# Mutating a minibinder against a Varibaculum acetyltransferase

The target is ribosomal protein S18-alanine N-acetyltransferase from Varibaculum: MSSCVSLSLEDVPALLALEKACFGGEAFTDTQLRQLLSARYGLAMGIWEDSLLVGAALLEVLVPESELHSLAVLPGKRRRGLGAALLKSALSAARKRGATEMFLEVRRSNQAAIALYERAGFAALSVRRGYYSHPREDALVMRKRLASPSPGPIGVEITSP

The starting design is a 63-residue minibinder: MARRKSPYFRVEADSGTVYDIPPPRGDPEALRALFRQLFPSSEEVVERFRDYKRYFGLLVRPR

Structure prediction before any mutation:
């Protein structure tokens, strides 16, 4: 049974290996991963199979906004719902911290990722031209609005079942 | 040789005021609050803050 767990600085070697396997020359560096995980606003979630990190989500939560920086699943572990599970965990963590929105950027050609994000309730907002390189490509900016916390009692009667 | 890039990220607010923003030295929450004062929407705040991070090579994929 796959479950998402928080990752910490001691997991950076595993995160780096996953990043390299998924993104090659675009992988985040050791320094970037350590900077994220050292920051109060940085979060990482992972799915482990035994001692192998098979997927991860990297995000920042700077309330009221949040940003998904990476959603990665090892190539041989795809099409098993791991990406969706990681995304659900990232959305839950952002909302728990008070974020009301999550943003991400994705290569316009990455139809599988865009479909995953659309199924999760992200909508396209805008295009950032020439955002990526090697190859040069536009980014699609997507946003999901997260549910607001319920208002506290303010004289509204709540009927029990 | 190679032209040296400014040590500051320049951004123009909707008011027309230009800000030269240094590299991060600490808690980015204070810096994010500045961006919220400068720009009218969360979309623009996030995009401009990401431009800032890219300018300084922070947590944006190289390519």
């Amino acid at each position: 049974m796959s479950s998402c767990v928080s990752l910490s600085l001691e997991d950076v070697p595993a995160l780096l290996a996953l990043e390299k396997a998924c993104f090659g020359g675009e992988a985040f560096t050791d320094t970037q991963l350590r900077q994220l995980l050292s920051a109060r606003y940085g979060l990482a979630m992972g799915i482990w199979e035994d001692s192998l990190l098979v997927g991860a989500a990297l995000l920042e939560v700077l309330v009221p906004e949040s940003e998904l920086h990476s959603l990665a699943v090892l190539p041989g572990k795809r099409r098993r719902g791991l990406g969706a599970a990681l995304l659900k965990s990232a959305l839950s963590a952002a909302r728990k911290r008070g974020a009301t929105e999550m943003f991400l950027e994705v290569r316009r050609s990455n139809q599988a990722a865009i479909a995953l994000y659309e199924r999760a309730g992200f909508a396209a907002l805008s295009v950032r031209r020439g955002y990526y390189s090697h190859p040069r490509e536009d980014a699609l900016v997507m946003r999901k609005r997260l549910a607001s916390p319920s208002p506290g009692p303010i004289g509204v009667e709540i009927t029990s079942p | 040789m190679a032209r040296r890039k400014s040590p500051y990220f320049r951004v123009e607010a909707d008011s027309g005021t230009v800000y030269d923003i240094p590299p991060p030295r600490g808690d980015p929450e204070a810096l994010r609050a500045l961006f919220r004062q400068l720009f009218p929407s969360s979309e623009e705040v996030v995009e401009r803050f990401r431009d800032y991070k890219r300018y300084f090579g922070l947590l944006v994929r190289p390519r």

At the site, the target's strands present acidic Glu60, Glu65, Glu67, Glu101 and Glu105, hydrophobic Leu62, Phe103 and Leu125, and basic Arg128. Its loops add Ala27, Phe28, Tyr41 and Tyr131, and a helix supplies Gln32. The binder meets this surface with two helices and their flanking loops.

All structures and outcomes here come from computation, not measurement. Each step makes one mutation in the parent, the best design so far, and is judged against it.

## The binder's helices and the target's strands

Is binding to the target preserved, improved or reduced following V45A?

Prediction: Reduced. Val45, in the binder's second helix, only grazes target Glu65, so its contacts do little to explain the loss. The alanine variant cannot be placed reliably on the target; perhaps valine supports the binder's own fold. The parent stays.

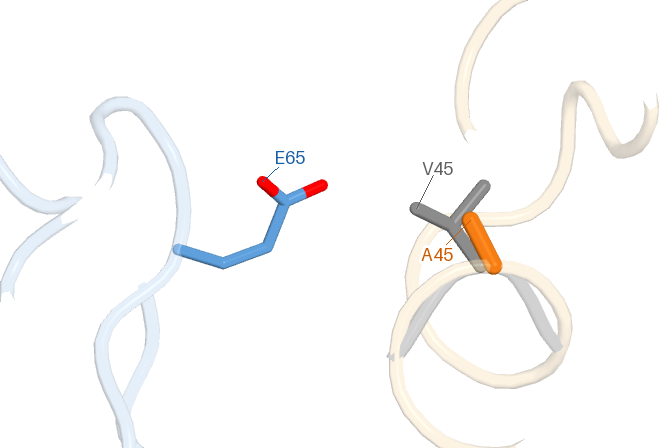
V45A beside target Glu65, with the old side chain in gray, the new one in orange and the target's residues in blue. Each close-up shows one of several predicted models, with close polar atoms joined by dashes; the discussion ignores those that don't recur across predictions.

Would you expect K53S to destabilise the binder–target complex?

Prediction: Yes, the complex is likely much less stable. Lys53, in the second helix, forms salt bridges with target Glu60 and Glu67. Serine is short and uncharged, and the variant has no dependable binding pose, suggesting that this acidic pair needs a positive partner. Lysine is retained.

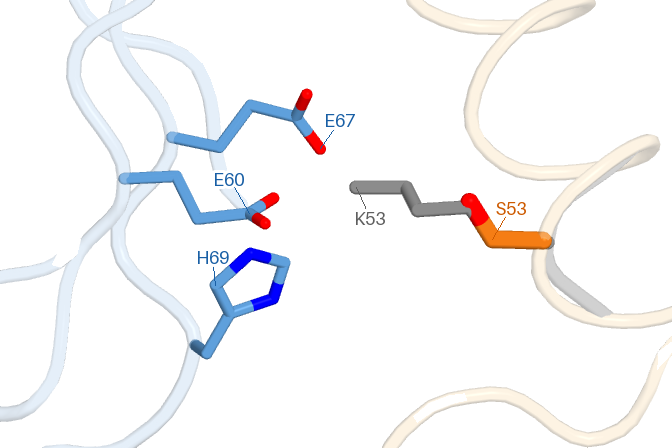
K53S laid onto the parent's pose, with target Glu60, Glu67 and His69.

Statement: R36Q would impair recognition of the target. True?

Prediction: True, recognition is expected to suffer. From the binder's first helix, Arg36 pairs with target Glu65, rests against Pro64 and hydrogen-bonds to the backbone of Leu62 and Val63. The variant's placement is uncertain, but neutral glutamine cannot form a salt bridge, which may account for the loss. Arginine stays.

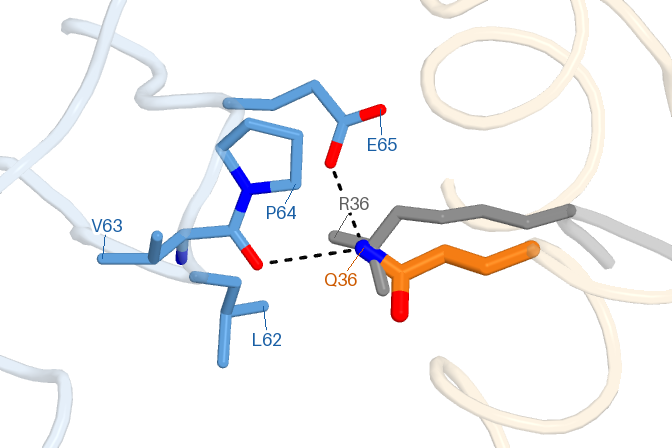
R36Q with target Leu62, Val63, Pro64 and Glu65.

How does the R32Y variant fare against the target compared with the parent?

Prediction: It fares better and becomes the parent. Arg32, in the first helix, lies against target Leu62 and forms salt bridges with Glu65 and Glu67. Tyrosine keeps the Leu62 contact and hydrogen-bonds to Glu65. Its ring plausibly suits the leucine well enough to outweigh the lost charge pairs, even though binder Arg36 also loses its bonds to the target backbone and Ser42 its bond to target Glu101.

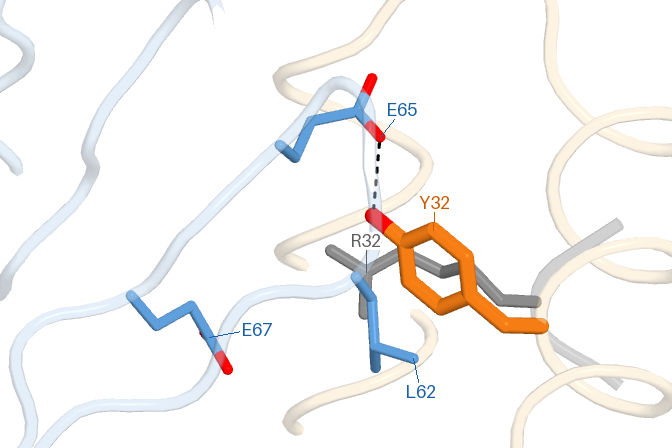
R32Y with target Leu62, Glu65 and Glu67.

What effect does E47R have on complex formation?

Prediction: It should leave complex formation about the same. Glu47, in the second helix, lies against target Arg128 and forms a salt bridge with it. Arginine keeps the packing without the bridge, so that charge pair seems to contribute little. The parent is unchanged.

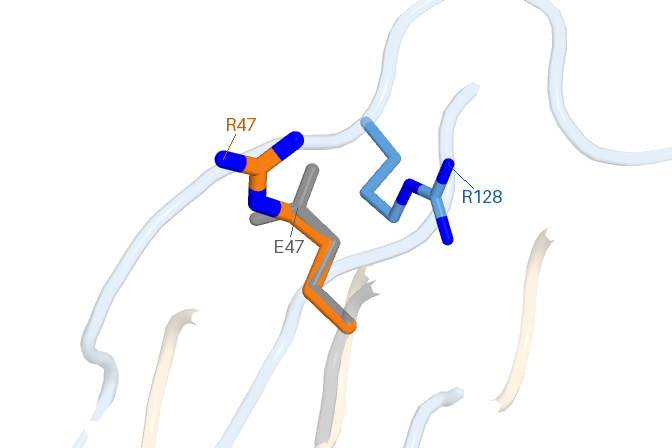
E47R beside target Arg128.

## The binder's loops and second helix

A colleague thinks the P28L variant binds more poorly than the parent. Is that so?

Prediction: No, it is predicted to bind more strongly. Pro28, in the loop before the first helix, rests against target Tyr41. Leucine does too and adds a backbone hydrogen bond to it, perhaps because removing proline's ring frees the backbone. Binder Glu29 now also touches Tyr41, and Ser42 regains its bond to target Glu101. P28L is carried forward.

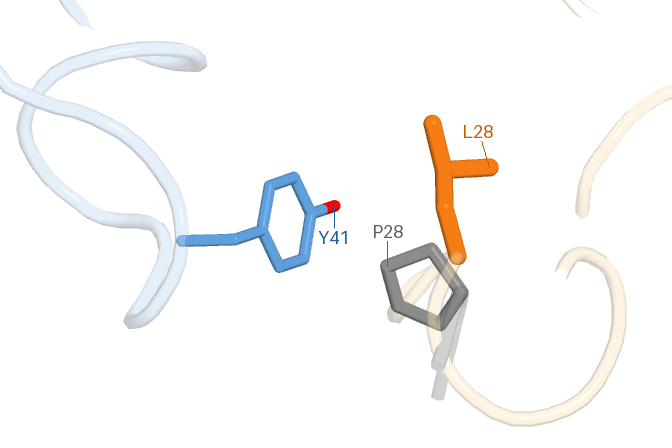
P28L beside target Tyr41.

Does E43L preserve, improve or reduce binding?

Prediction: Modelled binding is greatly reduced. Glu43, in the second helix, lies against target Phe103 and Leu125. Leucine might seem a natural partner for them, yet no reliable pose emerges. The parent's contacts do not explain this, and glutamate stays.

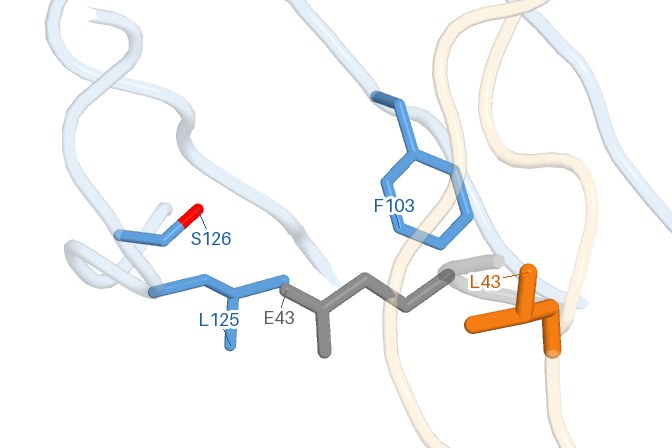
E43L laid onto the parent's pose, with target Phe103, Leu125 and Ser126.

Should L59F be expected to destabilise the complex?

Prediction: No, stability likely stays about the same. Leu59, in the binder's C-terminal loop, sits among target Phe28, Gln32, Leu36 and His69. Phenylalanine keeps these neighbours and reaches Leu58. Meanwhile binder Leu28 loses its backbone bond to target Tyr41, and binder Arg48 approaches the like-charged target Arg128. These changes may cancel out, and the parent keeps leucine.

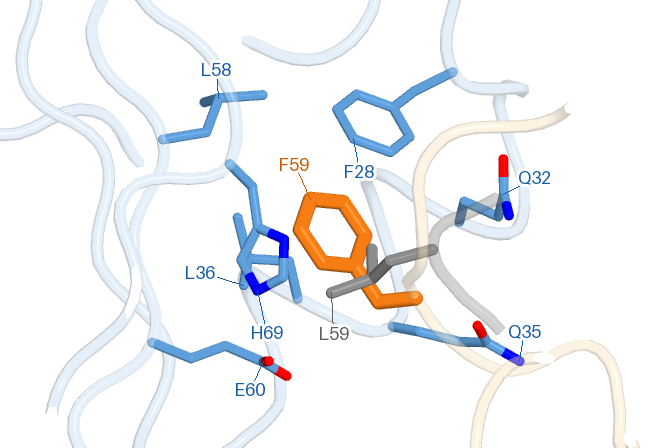
L59F with target Phe28, Gln32, Leu36, Leu58 and His69.

Statement: E43I would impair recognition of the target. True?

Prediction: True, and the expected loss is large. Replacing Glu43 beside target Phe103 and Leu125 again leaves the binder without a trustworthy pose. Since leucine and isoleucine both do badly, glutamate's polarity or charge may matter, possibly to the second helix itself. The mutation is dropped.

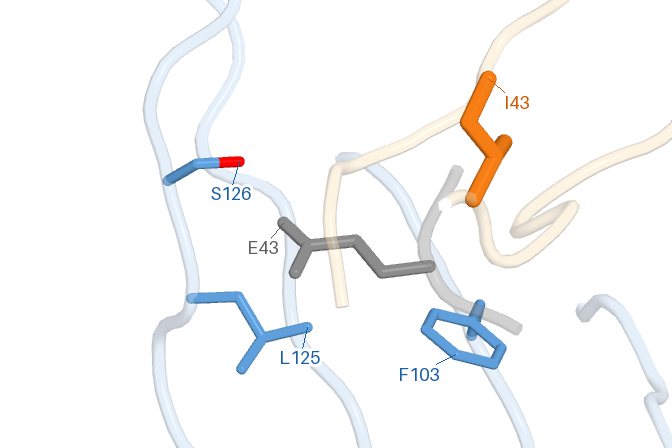
E43I laid onto the parent's pose, with target Phe103, Leu125 and Ser126.

How does the R54P variant fare compared with the parent?

Prediction: It fares far worse. Arg54, in the second helix, leans on target Tyr131, whereas the proline variant cannot be positioned with confidence. Proline lacks both arginine's reach and the backbone hydrogen that helices use, so it probably distorts this stretch beside binder Lys53. Arginine remains.

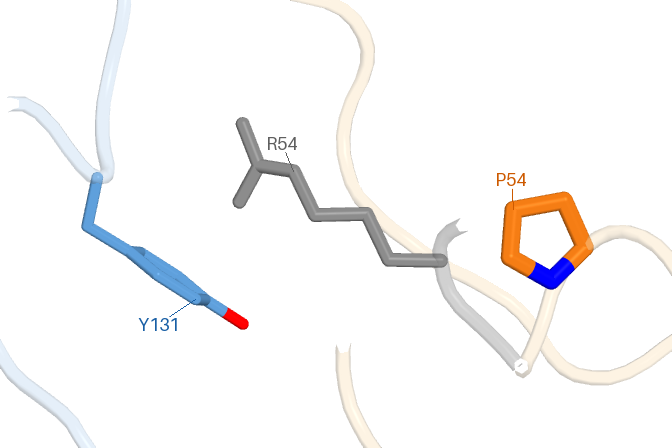
R54P laid onto the parent's pose, with target Tyr131.

What outcome would you predict for V60P on complex formation?

Prediction: Complex formation is predicted to be strongly favoured. Val60, in the C-terminal loop, only brushes target Phe28 and Gln32, while proline settles against Ala27 and Phe28. Binder Leu59 gains a backbone hydrogen bond to target Gln32, and binder Arg50 gains packing against Glu67, although some packing on target Tyr131 and Glu26 is lost. The rigid ring may hold the loop in a shape that fits. This variant becomes the parent.

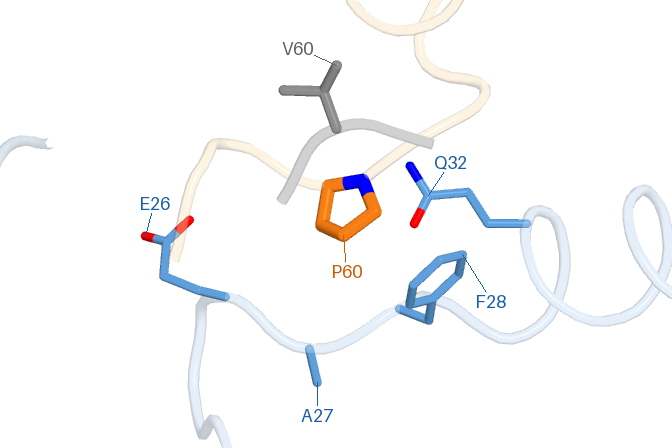
V60P with target Glu26, Ala27, Phe28 and Gln32.

## Around target Leu62 and Phe28

Is it true, as a colleague suggests, that the Y32P variant binds more poorly than the parent?

Prediction: Yes, its computed binding is weaker. Binder Tyr32 touches target Leu62 and hydrogen-bonds to Glu65; proline keeps only the Leu62 contact. Binder Arg36 also trades packing on target Pro64 for a bond to the Val63 backbone. The missing hydroxyl and strain in the first helix are both plausible causes. Tyrosine stays.

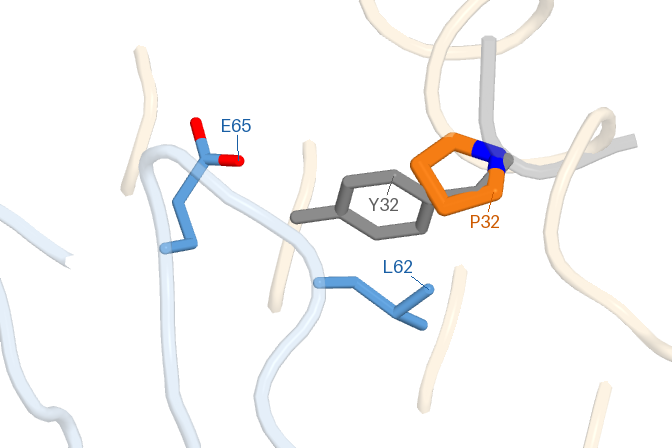
Y32P with target Leu62 and Glu65.

Is binding preserved, improved or reduced after P60Y?

Prediction: Binding is expected to fall sharply. Binder Pro60 fits against target Ala27 and Phe28, but tyrosine merely skims Gln32. The second helix also loses hydrogen bonds to target Ser126 and Tyr131, and some packing on Arg128. With valine and tyrosine both well behind proline, loop shape appears to matter more than bulk. Proline is kept.

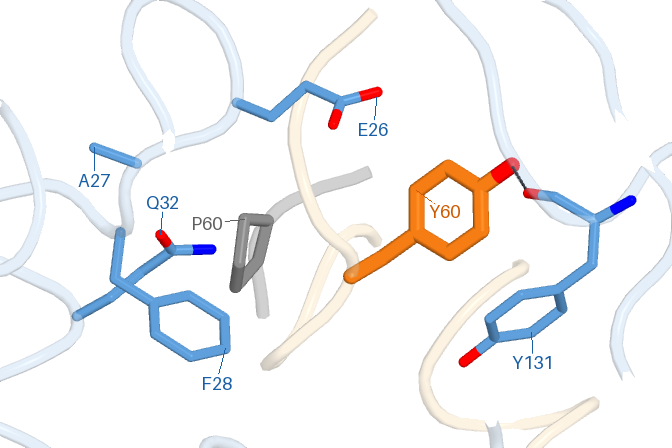
P60Y with target Glu26, Ala27, Phe28, Gln32 and Tyr131.

## Around target Arg128 and Tyr41

Would you expect R48T to destabilise the complex?

Prediction: No, stability is likely much the same. Arg48, in the second helix, sits near target Arg128, and threonine makes no lasting target contact. Separating the two positive charges brings no clear benefit, so their repulsion is probably mild. The parent stands.

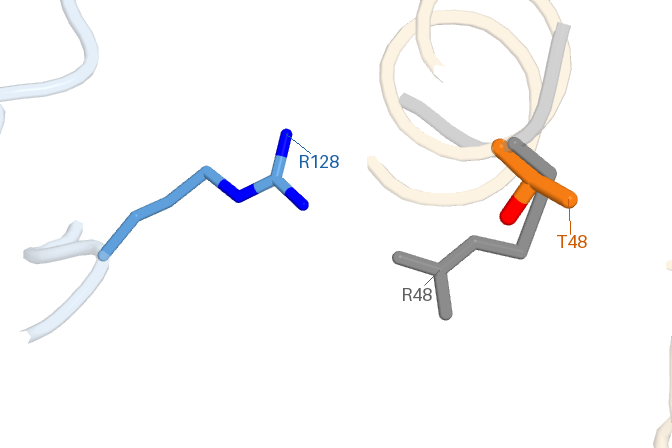
R48T with target Arg128.

Statement: E47A would impair recognition of the target. True?

Prediction: Not true; recognition is expected to hold steady. Alanine gives up binder Glu47's salt bridge and scarcely reaches target Arg128. This step suggests that the packing there is as dispensable as the charge. With nothing gained, glutamate stays.

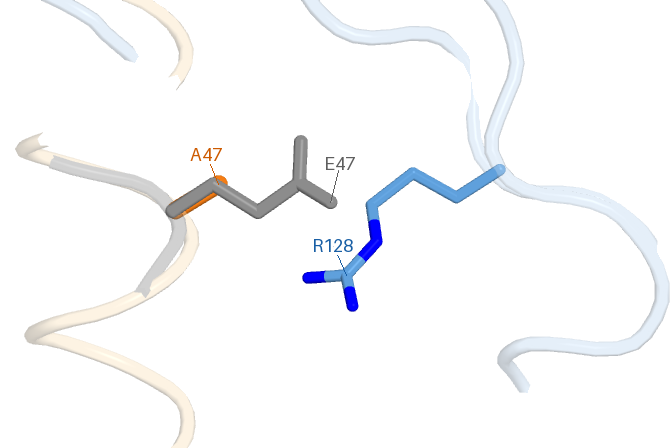
E47A beside target Arg128.

Briefly, how does the L28M variant fare relative to the parent?

Prediction: It fares about equally. Like binder Leu28, methionine lies against target Tyr41, though without the backbone hydrogen bond. A sizeable hydrophobic side chain may be enough in this loop, which makes that bond a doubtful explanation for leucine's advantage over proline. Leucine is retained.

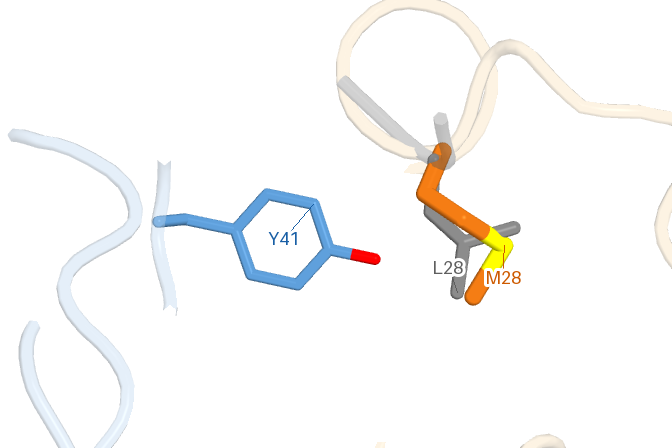
L28M beside target Tyr41.

## The second helix and the C-terminal loop

How is V46A likely to affect complex formation?

Prediction: Complex formation is predicted to be disfavoured. Val46, in the second helix, nestles against target Glu65, Glu67 and Phe103. Alanine reaches only Phe103, and binder Ser42 loses its hydrogen bond to Glu65. The smaller side chain probably leaves this spot underfilled, and the parent keeps valine.

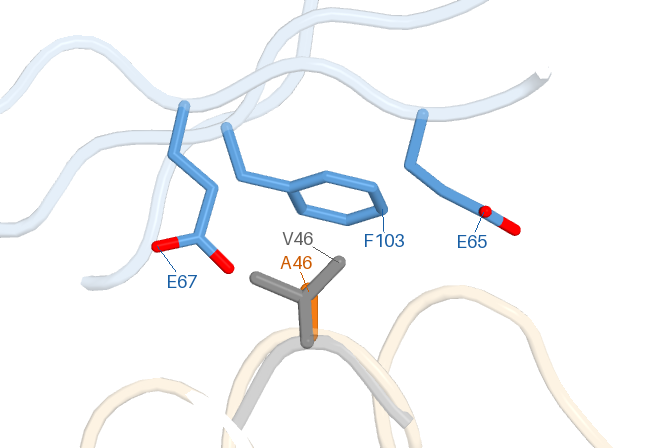
V46A with target Glu65, Glu67 and Phe103.

A colleague expects E47R, made in the current parent, to weaken binding. Do you agree?

Prediction: No, modelled binding is comparable. Arginine still lies against target Arg128, replacing Glu47's salt bridge with a pairing of like charges, while binder Arg48 is no longer close to that residue. Position 47 again seems indifferent to charge, and the mutation is not adopted.

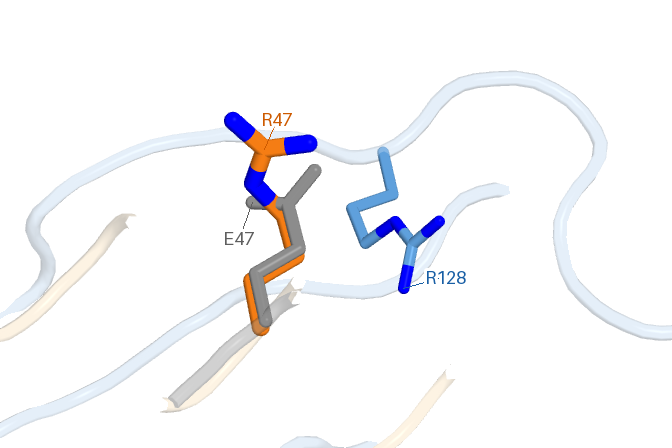
E47R with target Arg128.

In the current parent, does L59F preserve, improve or reduce binding?

Prediction: Reduced. Binder Leu59 touches target Phe28 and His69 and hydrogen-bonds through its backbone to Gln32. Phenylalanine keeps all this and also reaches Glu60, so the contacts offer no clear explanation. The same mutation is neutral next to Val60; a loop stiffened by Pro60 may be less able to accommodate the ring. Leucine stays.

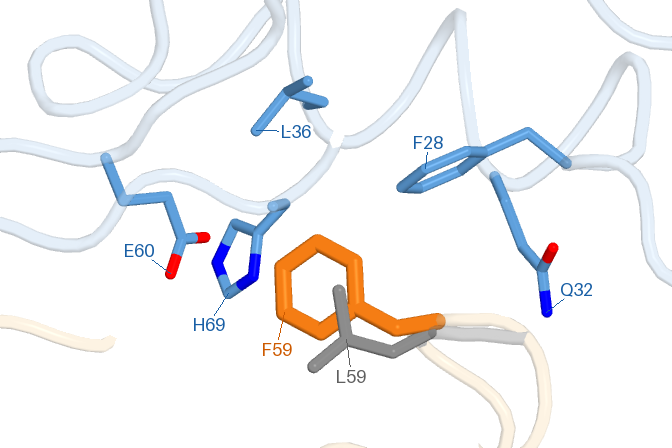
L59F with target Phe28, Gln32, Leu36, Glu60 and His69.

## The whole interface

The best design carries P28L, R32Y and V60P: MARRKSPYFRVEADSGTVYDIPPPRGDLEALYALFRQLFPSSEEVVERFRDYKRYFGLLPRPR

It is predicted to bind far better than the starting design, and its interface is modelled with confidence.

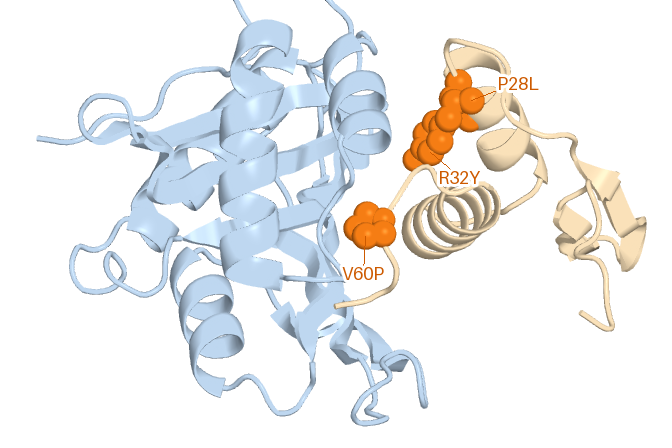
The final complex, with the target in pale blue, the binder in pale orange and the side chains changed by P28L, R32Y and V60P as orange spheres.

What does this target want from a binder?

Across the acidic strands, the predictions favour long, positive side chains: binder Lys53 for target Glu60 and Glu67, and Arg36 for Glu65. Binder Arg50 pairs similarly with target Glu67 and Glu105, though no step tests it. Position 32, beside target Leu62, does best with tyrosine, which combines a ring for packing with a hydroxyl for Glu65. The second helix prefers valine to alanine at 45 and 46, and glutamate to leucine or isoleucine at 43.

In the binder's loops, the predictions favour nonpolar contact with the target's aromatic residues: leucine or methionine at 28 against Tyr41, and especially proline at 60, with leucine at 59, against Phe28. Binder positions 47 and 48, near target Arg128, tolerate the mutations tried but gain nothing from them.

The predictions argue against removing the positive charge at 36 or 53, shrinking the valines at 45 and 46, making 43 hydrophobic, or putting proline at helical positions 32 and 54. They also disfavour tyrosine at 60 and, once Pro60 is present, phenylalanine at 59.